# Tuning a minibinder against an endonuclease

The binder covers a largely hydrophobic surface of this endonuclease, formed by β-strands, neighboring loops and part of a helix. It is a 66-residue minibinder that lays its first helix across the patch and pairs a short strand with one of the target's.

Target sequence: MPDFVLIKKDGSKMYLELKGRFTASDRVKMKRIKKCYPTLDIRMVFQMGTNRITKVSKTTYMQWCAKEGILAYDCKGKPAHIPTEWLEELR

Starting binder: QDITDGFSKKDKEMFRMSESIALEIAESSGAPALLRNPKLAPYLKRRLAEKGVKKAMSLEEYLASQ

A model of the two together, with the target as the first chain:
Amino acid sequence: MPDFVLIKKDGSKMYLELKGRFTASDRVKMKRIKKCYPTLDIRMVFQMGTNRITKVSKTTYMQWCAKEGILAYDCKGKPAHIPTEWLEELR
Amino acid sequence: QDITDGFSKKDKEMFRMSESIALEIAESSGAPALLRNPKLAPYLKRRLAEKGVKKAMSLEEYLASQ
């Protein structure tokens, strides 16, 4: 289900979901994951995190994740990557 | 020309993003990047091997190595 599983220094897992588009179906899925698995370390990586969740919404992908307590990173259209702080958590 | 030529536009985009992240992880930490997408994982593993990345493996391979 998550696109990547990464192994942290303490042996626990970091899960990454990579998204170009972040649809309503994707958002329902992420809410369910956080509800059912509140301690799961799952993070979003957006190609363009300033995209809005719908055409009429002011809420960006990044803002939506922040409201839901989901760690997310905005690649801002650069080649997909994760922040240095996340890389430093990996073994 | 490219191992992804038969992919849909969505799958090509996902593969490109996955490759970029997997290469960064390999260069930065050497940690295994465990790709869960069964459709893309074999192609990503091959692409990474072509680029000299030796620690790329599937989740199944990682678990078997424990």

All structures and changes in binding here come from computation, not from experiment. Substitutions are always in the binder, and the residues they contact are the target's.

## 1. S28R/L34V

Problem: Ser28, on the first helix, touches target Leu87. Leu34, on the strand, pairs backbones with Val5 and contacts Val5 and Ile7. What does S28R/L34V do?

Solution: The mutant comes out ahead in the prediction, and both substitutions are kept. Arg28 adds a hydrogen bond to target Thr84, while Val34 loses Ile7 but preserves the pairing. The new bond may help, though neither substitution is tested alone.

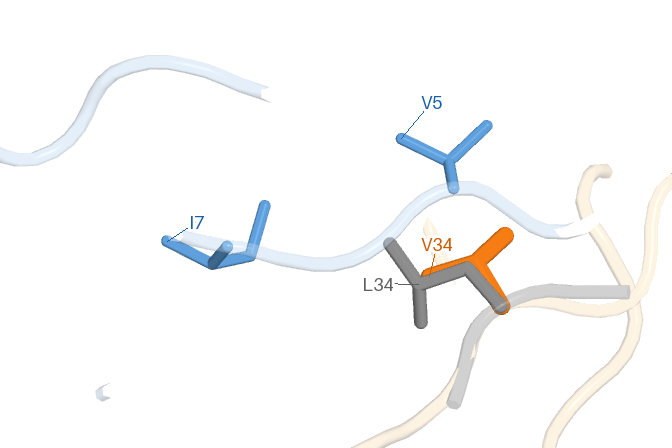
L34V beside target Val5 and Ile7, with the old side chain gray, the new one orange and target residues blue. The close-ups each come from a single predicted structure, whose polar contacts are dashed; the text counts only contacts that most of the models share.

## 2. A33L

Problem: Ala33, on the strand, rests against target Phe4. How does the larger side chain of A33L fare?

Solution: It comes out level with the best design so far and is not kept. Leu33 still touches only Phe4, so the added bulk seems to find nothing new.

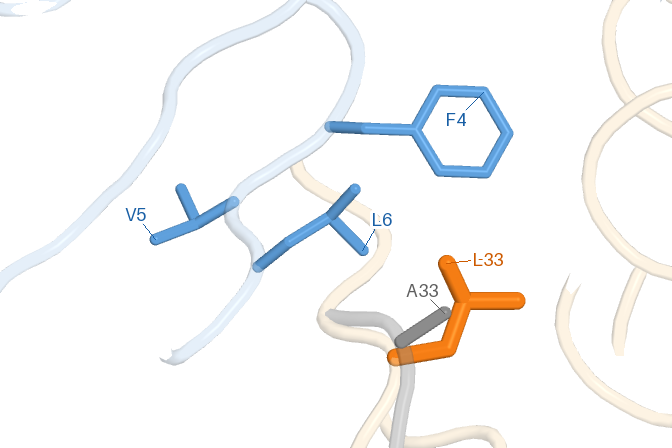
A33L with target Phe4, Val5 and Leu6.

## 3. S20D/E24Q

Problem: On the first helix, Ser20 hydrogen-bonds to the backbone of target Ala80. Glu24 does the same with Ile82 and touches His81 and Leu87. What follows from S20D/E24Q?

Solution: The prediction hardly moves, and neither substitution stays. Both bonds survive, which may explain the tie. Asp20 also reaches target Pro79, while binder Arg28 loses its bond to Thr84.

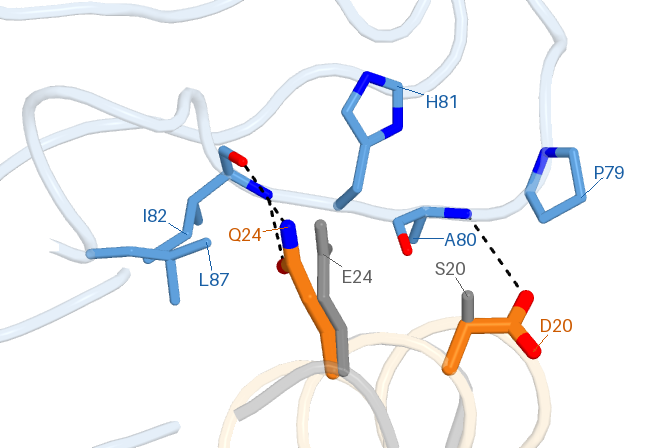
S20D/E24Q with target Pro79, Ala80, His81, Ile82 and Leu87.

## 4. M17F/R36K

Problem: Met17, on the first helix, sits among target Leu18, Lys19, Gln47 and Ala80. Loop residue Arg36 touches Asp3 and Val5 and pairs backbones with Asp3. How does M17F/R36K compare?

Solution: This pair comes out behind in the prediction and is dropped. Phe17 newly reaches target Val45, Phe46 and Cys75, and Lys36 keeps the pairing, but binder Ser18 leaves Phe4 and Ser20 loses its bond to Ala80. The rigid ring may displace the helix, though the lysine could also contribute.

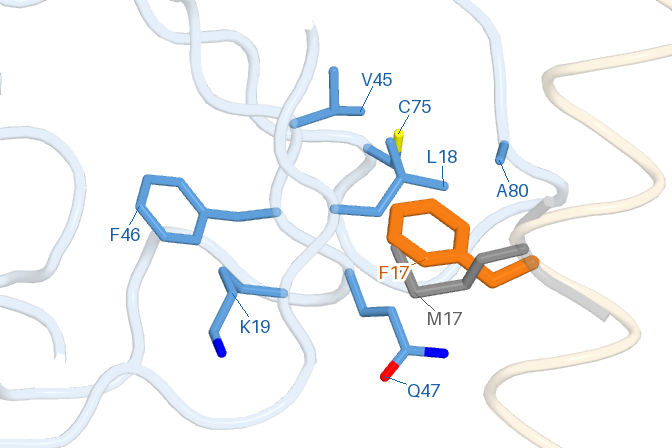
M17F among target Leu18, Lys19, Val45, Phe46, Gln47, Cys75 and Ala80.

## 5. S20L

Problem: Ser20 both touches target Ala80 and bonds to its backbone. What happens when S20L makes this side chain nonpolar?

Solution: The prediction is a tie, so serine stays. Leu20 gives up the bond and picks up target Pro79, plausibly an even trade.

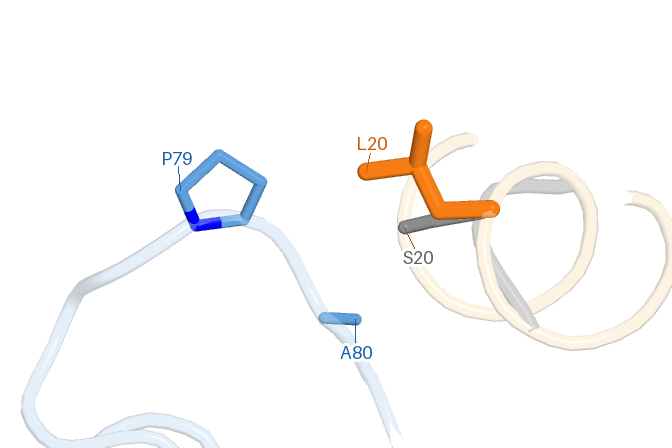
S20L beside target Pro79 and Ala80.

## 6. P32R/A33W

Problem: Pro32, in the loop before the strand, grazes target Val5 and Leu6, and Ala33 meets Phe4. Where does P32R/A33W land?

Solution: It comes out about even in the prediction and is set aside. Arg32 only skims the surface, Trp33 touches just Phe4, and binder Val34 loses its packing against Val5. Size at position 33 again appears to offer little.

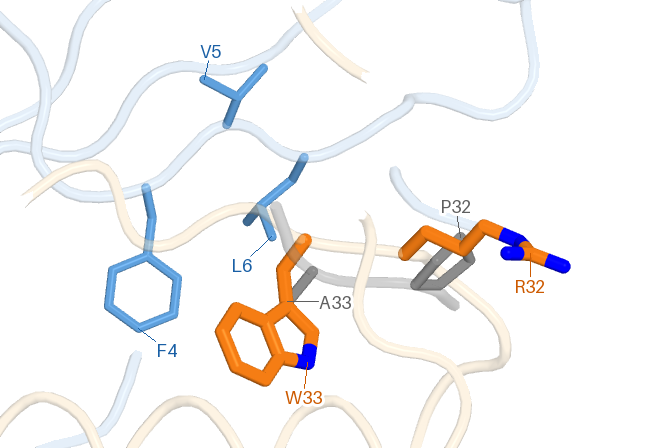
P32R/A33W with target Phe4, Val5 and Leu6.

## 7. L40E/Y62F

Problem: Leu40, on the second helix, contacts target Pro2, while Tyr62, on the third, brushes Ile7. What is the effect of L40E/Y62F?

Solution: In the prediction it comes out behind, and neither substitution is kept. Glu40 has no lasting contact, Phe62 meets target Lys13, and binder Arg28 loses its bond to Thr84. Trading a hydrophobic contact for a charge may be costly, as may removing the tyrosine hydroxyl.

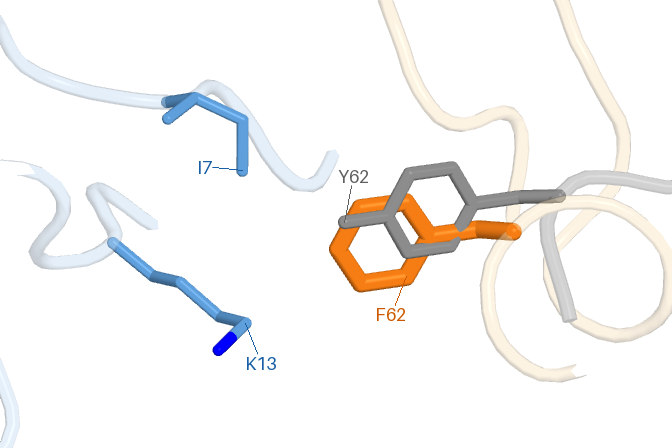
Y62F with target Ile7 and Lys13.

## 8. E24Y

Problem: Glu24 lies against target His81 and Leu87 and bonds to the Ile82 backbone. Does the aromatic ring of E24Y change anything?

Solution: Predicted binding stays about the same, so glutamate remains. Tyr24 keeps the bond and adds packing against Ile82, but binder Arg28 lets go of Thr84, perhaps cancelling the gain.

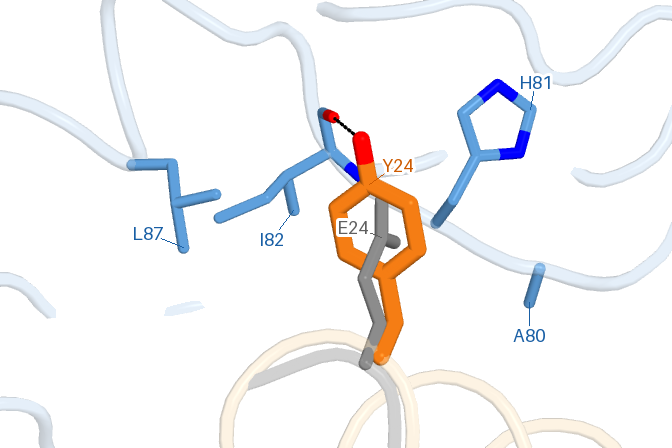
E24Y with target Ala80, His81, Ile82 and Leu87.

## 9. R36A

Problem: Just past the strand, Arg36 pairs backbones with target Asp3 and leans on Asp3 and Val5. What if R36A trims it to a methyl group?

Solution: The mutant comes out far ahead in the prediction and becomes the best design so far. Ala36 retains the pairing and sits against target Pro2, while binder Asn37 gains a hydrogen bond to Asp3. A small side chain probably lets this loop settle against the target's N-terminus.

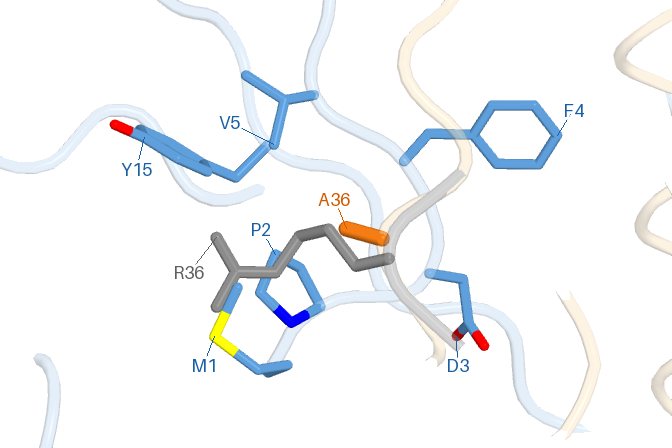
R36A with target Met1 through Val5 and Tyr15.

## 10. E24D/S29E

Problem: Glu24 now touches target His81 and bonds to Ile82. Further along the helix, Ser29 grazes Leu87 and Leu90. How does E24D/S29E do?

Solution: It comes out far behind in the prediction and is discarded. Asp24 holds the same partners, Glu29 finds no stable one, and binder Ile25 and Ala36 lose Leu87 and Pro2, respectively. A charge beside the target's leucines may be unfavorable, but the shorter residue 24 could share the blame.

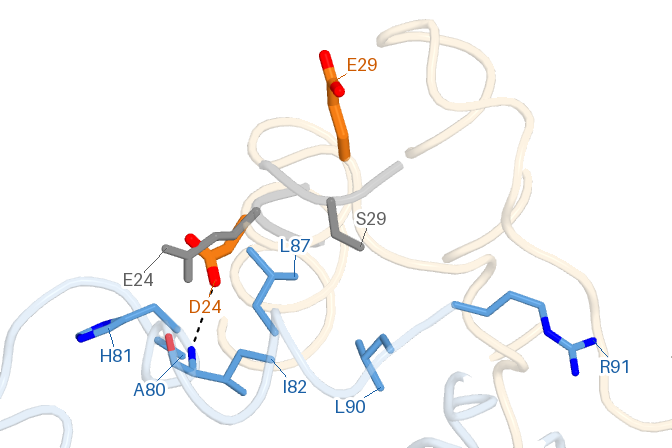
E24D/S29E with target His81, Ile82, Leu87 and Leu90.

## 11. S20L/Y62V

Problem: Ser20 still bonds to target Ala80, and Tyr62 now lies against Lys13 and hydrogen-bonds to it. What does S20L/Y62V bring?

Solution: The prediction puts it far behind, so it is dropped. Leu20 again touches Pro79 and Ala80, while Val62 has no persistent contact. Since S20L alone is neutral in an earlier background, losing the tyrosine's reach is the likelier cause.

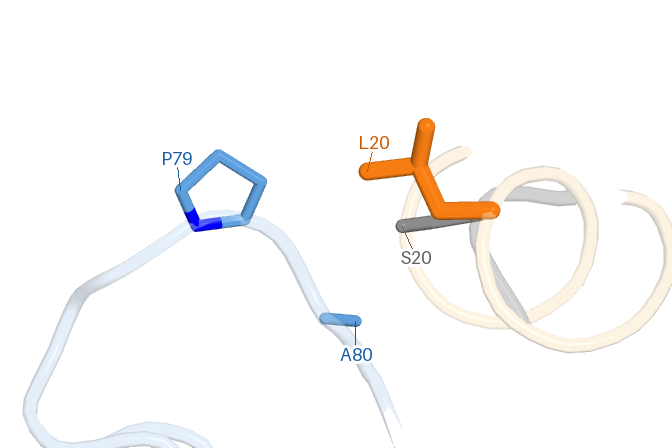
S20L next to target Pro79 and Ala80.

## 12. S20K/S29R

Problem: With Ser20 bonded to target Ala80 and Ser29 at the edge of Leu87 and Leu90, how are the positive charges of S20K/S29R received?

Solution: This mutant comes out far behind in the prediction, and both serines stay. Lys20 loses the Ala80 bond. Arg29 bonds to the backbones of both leucines and forms a salt bridge with target Glu88, but sits near target Lys9. Repulsion there, or the cost of burying charge, may outweigh the new contacts, though the lysine's share is unknown.

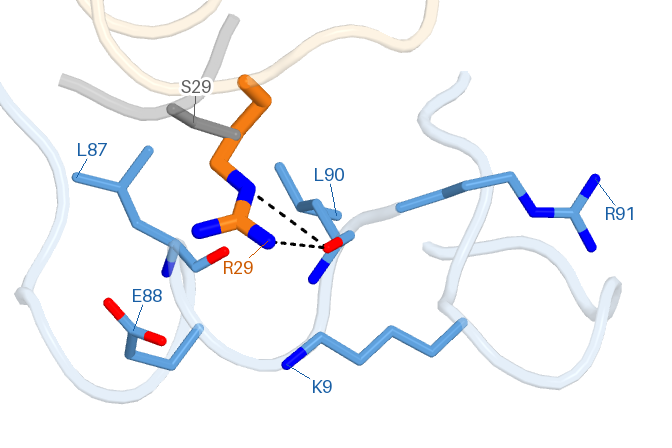
S29R with target Lys9, Leu87, Glu88, Leu90 and Arg91.

## 13. E24M/P32L

Problem: Glu24 contacts target His81 and the Ile82 backbone, and Pro32 lightly brushes Leu6 and Ile7. What comes of the more hydrophobic E24M/P32L?

Solution: The pair comes out ahead in the prediction and is carried forward. Met24 gives up the hydrogen bond but lies against His81, Ile82 and Leu87, and Leu32 settles on Ile7. Added nonpolar contact is a plausible reason, and either site could supply it.

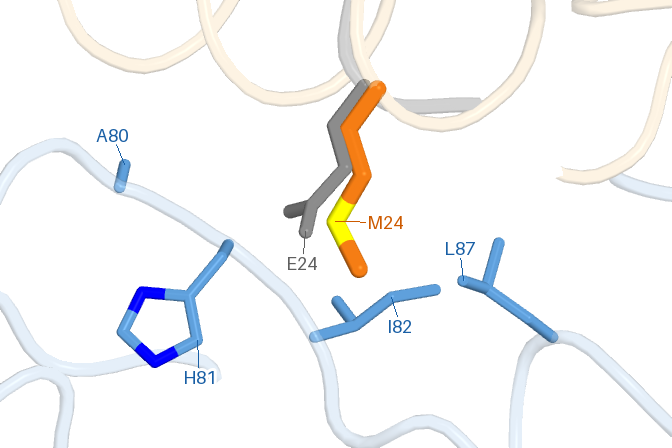
E24M with target Ala80, His81, Ile82 and Leu87.

## 14. L35F

Problem: Leu35, on the strand, contacts target Phe4. What happens when L35F offers that ring an aromatic partner?

Solution: The two designs come out level in the prediction, and leucine stays. Phe35 also touches only Phe4, suggesting that either hydrophobic side chain serves.

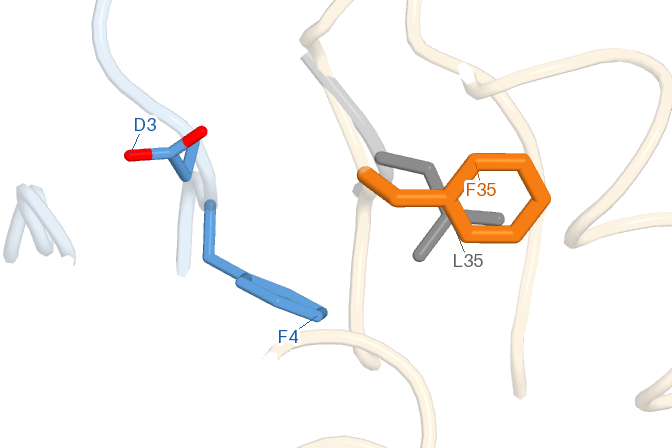
L35F beside target Asp3 and Phe4.

## 15. S18A

Problem: Ser18 meets target Phe4 from the first helix. Does removing its hydroxyl with S18A matter?

Solution: The prediction shows little difference, and serine remains. Ala18 keeps the Phe4 contact, so the hydroxyl seems dispensable.

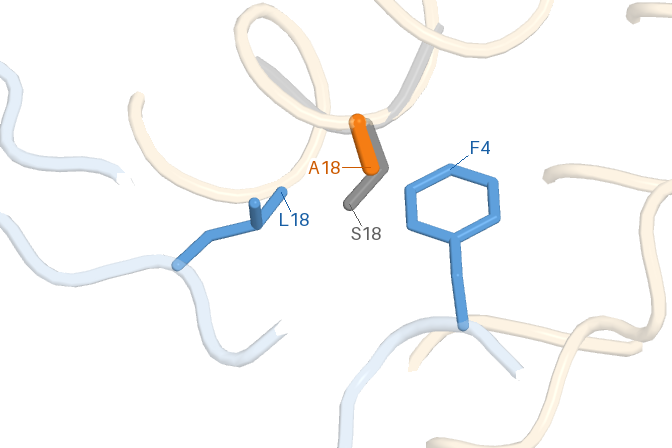
S18A with target Phe4 and Leu18.

## 16. D5E/M24Q

Problem: Binder Asp5, in a loop, has no regular partner, whereas Met24 touches target His81, Ile82 and Leu87. How does D5E/M24Q compare?

Solution: It comes out even in the prediction and is not adopted. Glu5 remains unengaged, and Gln24 touches His81 and Leu87 while restoring the Ile82 backbone bond. That bond may compensate for methionine's packing.

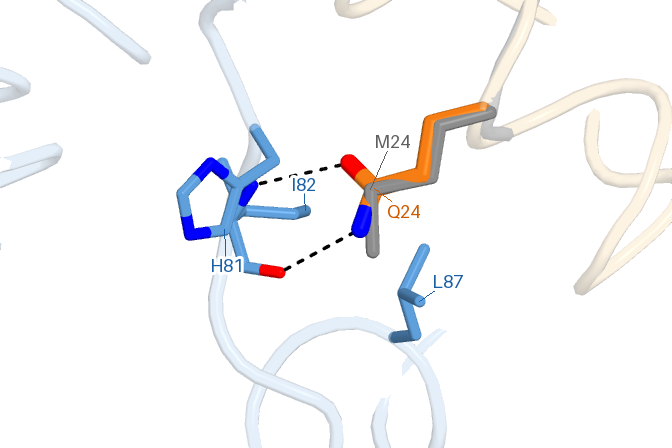
M24Q with target His81, Ile82 and Leu87.

## 17. E13R

Problem: Glu13, on the first helix, touches and hydrogen-bonds to target Gln47. What does the charge reversal E13R do?

Solution: Predicted binding is essentially unchanged, so glutamate stays. Arg13 makes the same contacts, probably because a glutamine amide can both donate and accept hydrogen bonds.

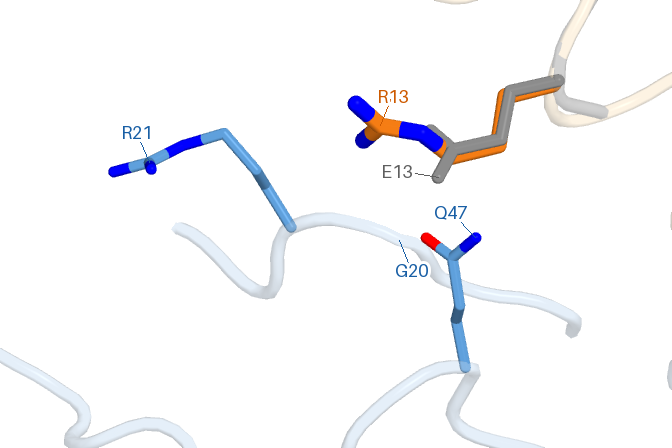
E13R with target Gly20, Arg21 and Gln47.

## What this target wants from a binder

The best design overall carries E24M/S28R/P32L/L34V/R36A. It comes out far ahead of the start in the prediction, with a confidently modelled interface.

Final binder: QDITDGFSKKDKEMFRMSESIALMIAERSGALAVLANPKLAPYLKRRLAEKGVKKAMSLEEYLASQ

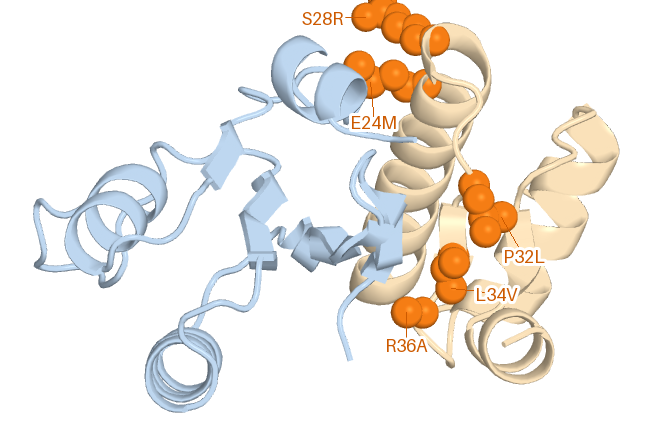
The final complex, with the target pale blue, the binder pale orange and side chains that differ from the start as orange spheres.

The predictions favor a hydrophobic helix face, with binder Met14, Met17, Ile21, Ala22 and Ile25 covering target Phe4, Leu6, Leu18 and Ala80. Beside it, binder residues 34 and 36 pair backbones with target Val5 and Asp3. The clearest preference is for small alanine over arginine at 36.

Elsewhere on the binder, the predictions favor tyrosine at 62, within reach of target Lys13. Methionine at 24 with leucine at 32 helps as a pair, as does arginine at 28 with valine at 34, and glutamine appears to serve equally at 24. Positions 13, 18 and 20 allow some variety, and extra bulk at 33 or 35 brings no predicted gain.

The changes to avoid, each seen only alongside another substitution, are a charge of either sign at 29, loss of Tyr62, glutamate at 40, and phenylalanine at 17 combined with lysine at 36.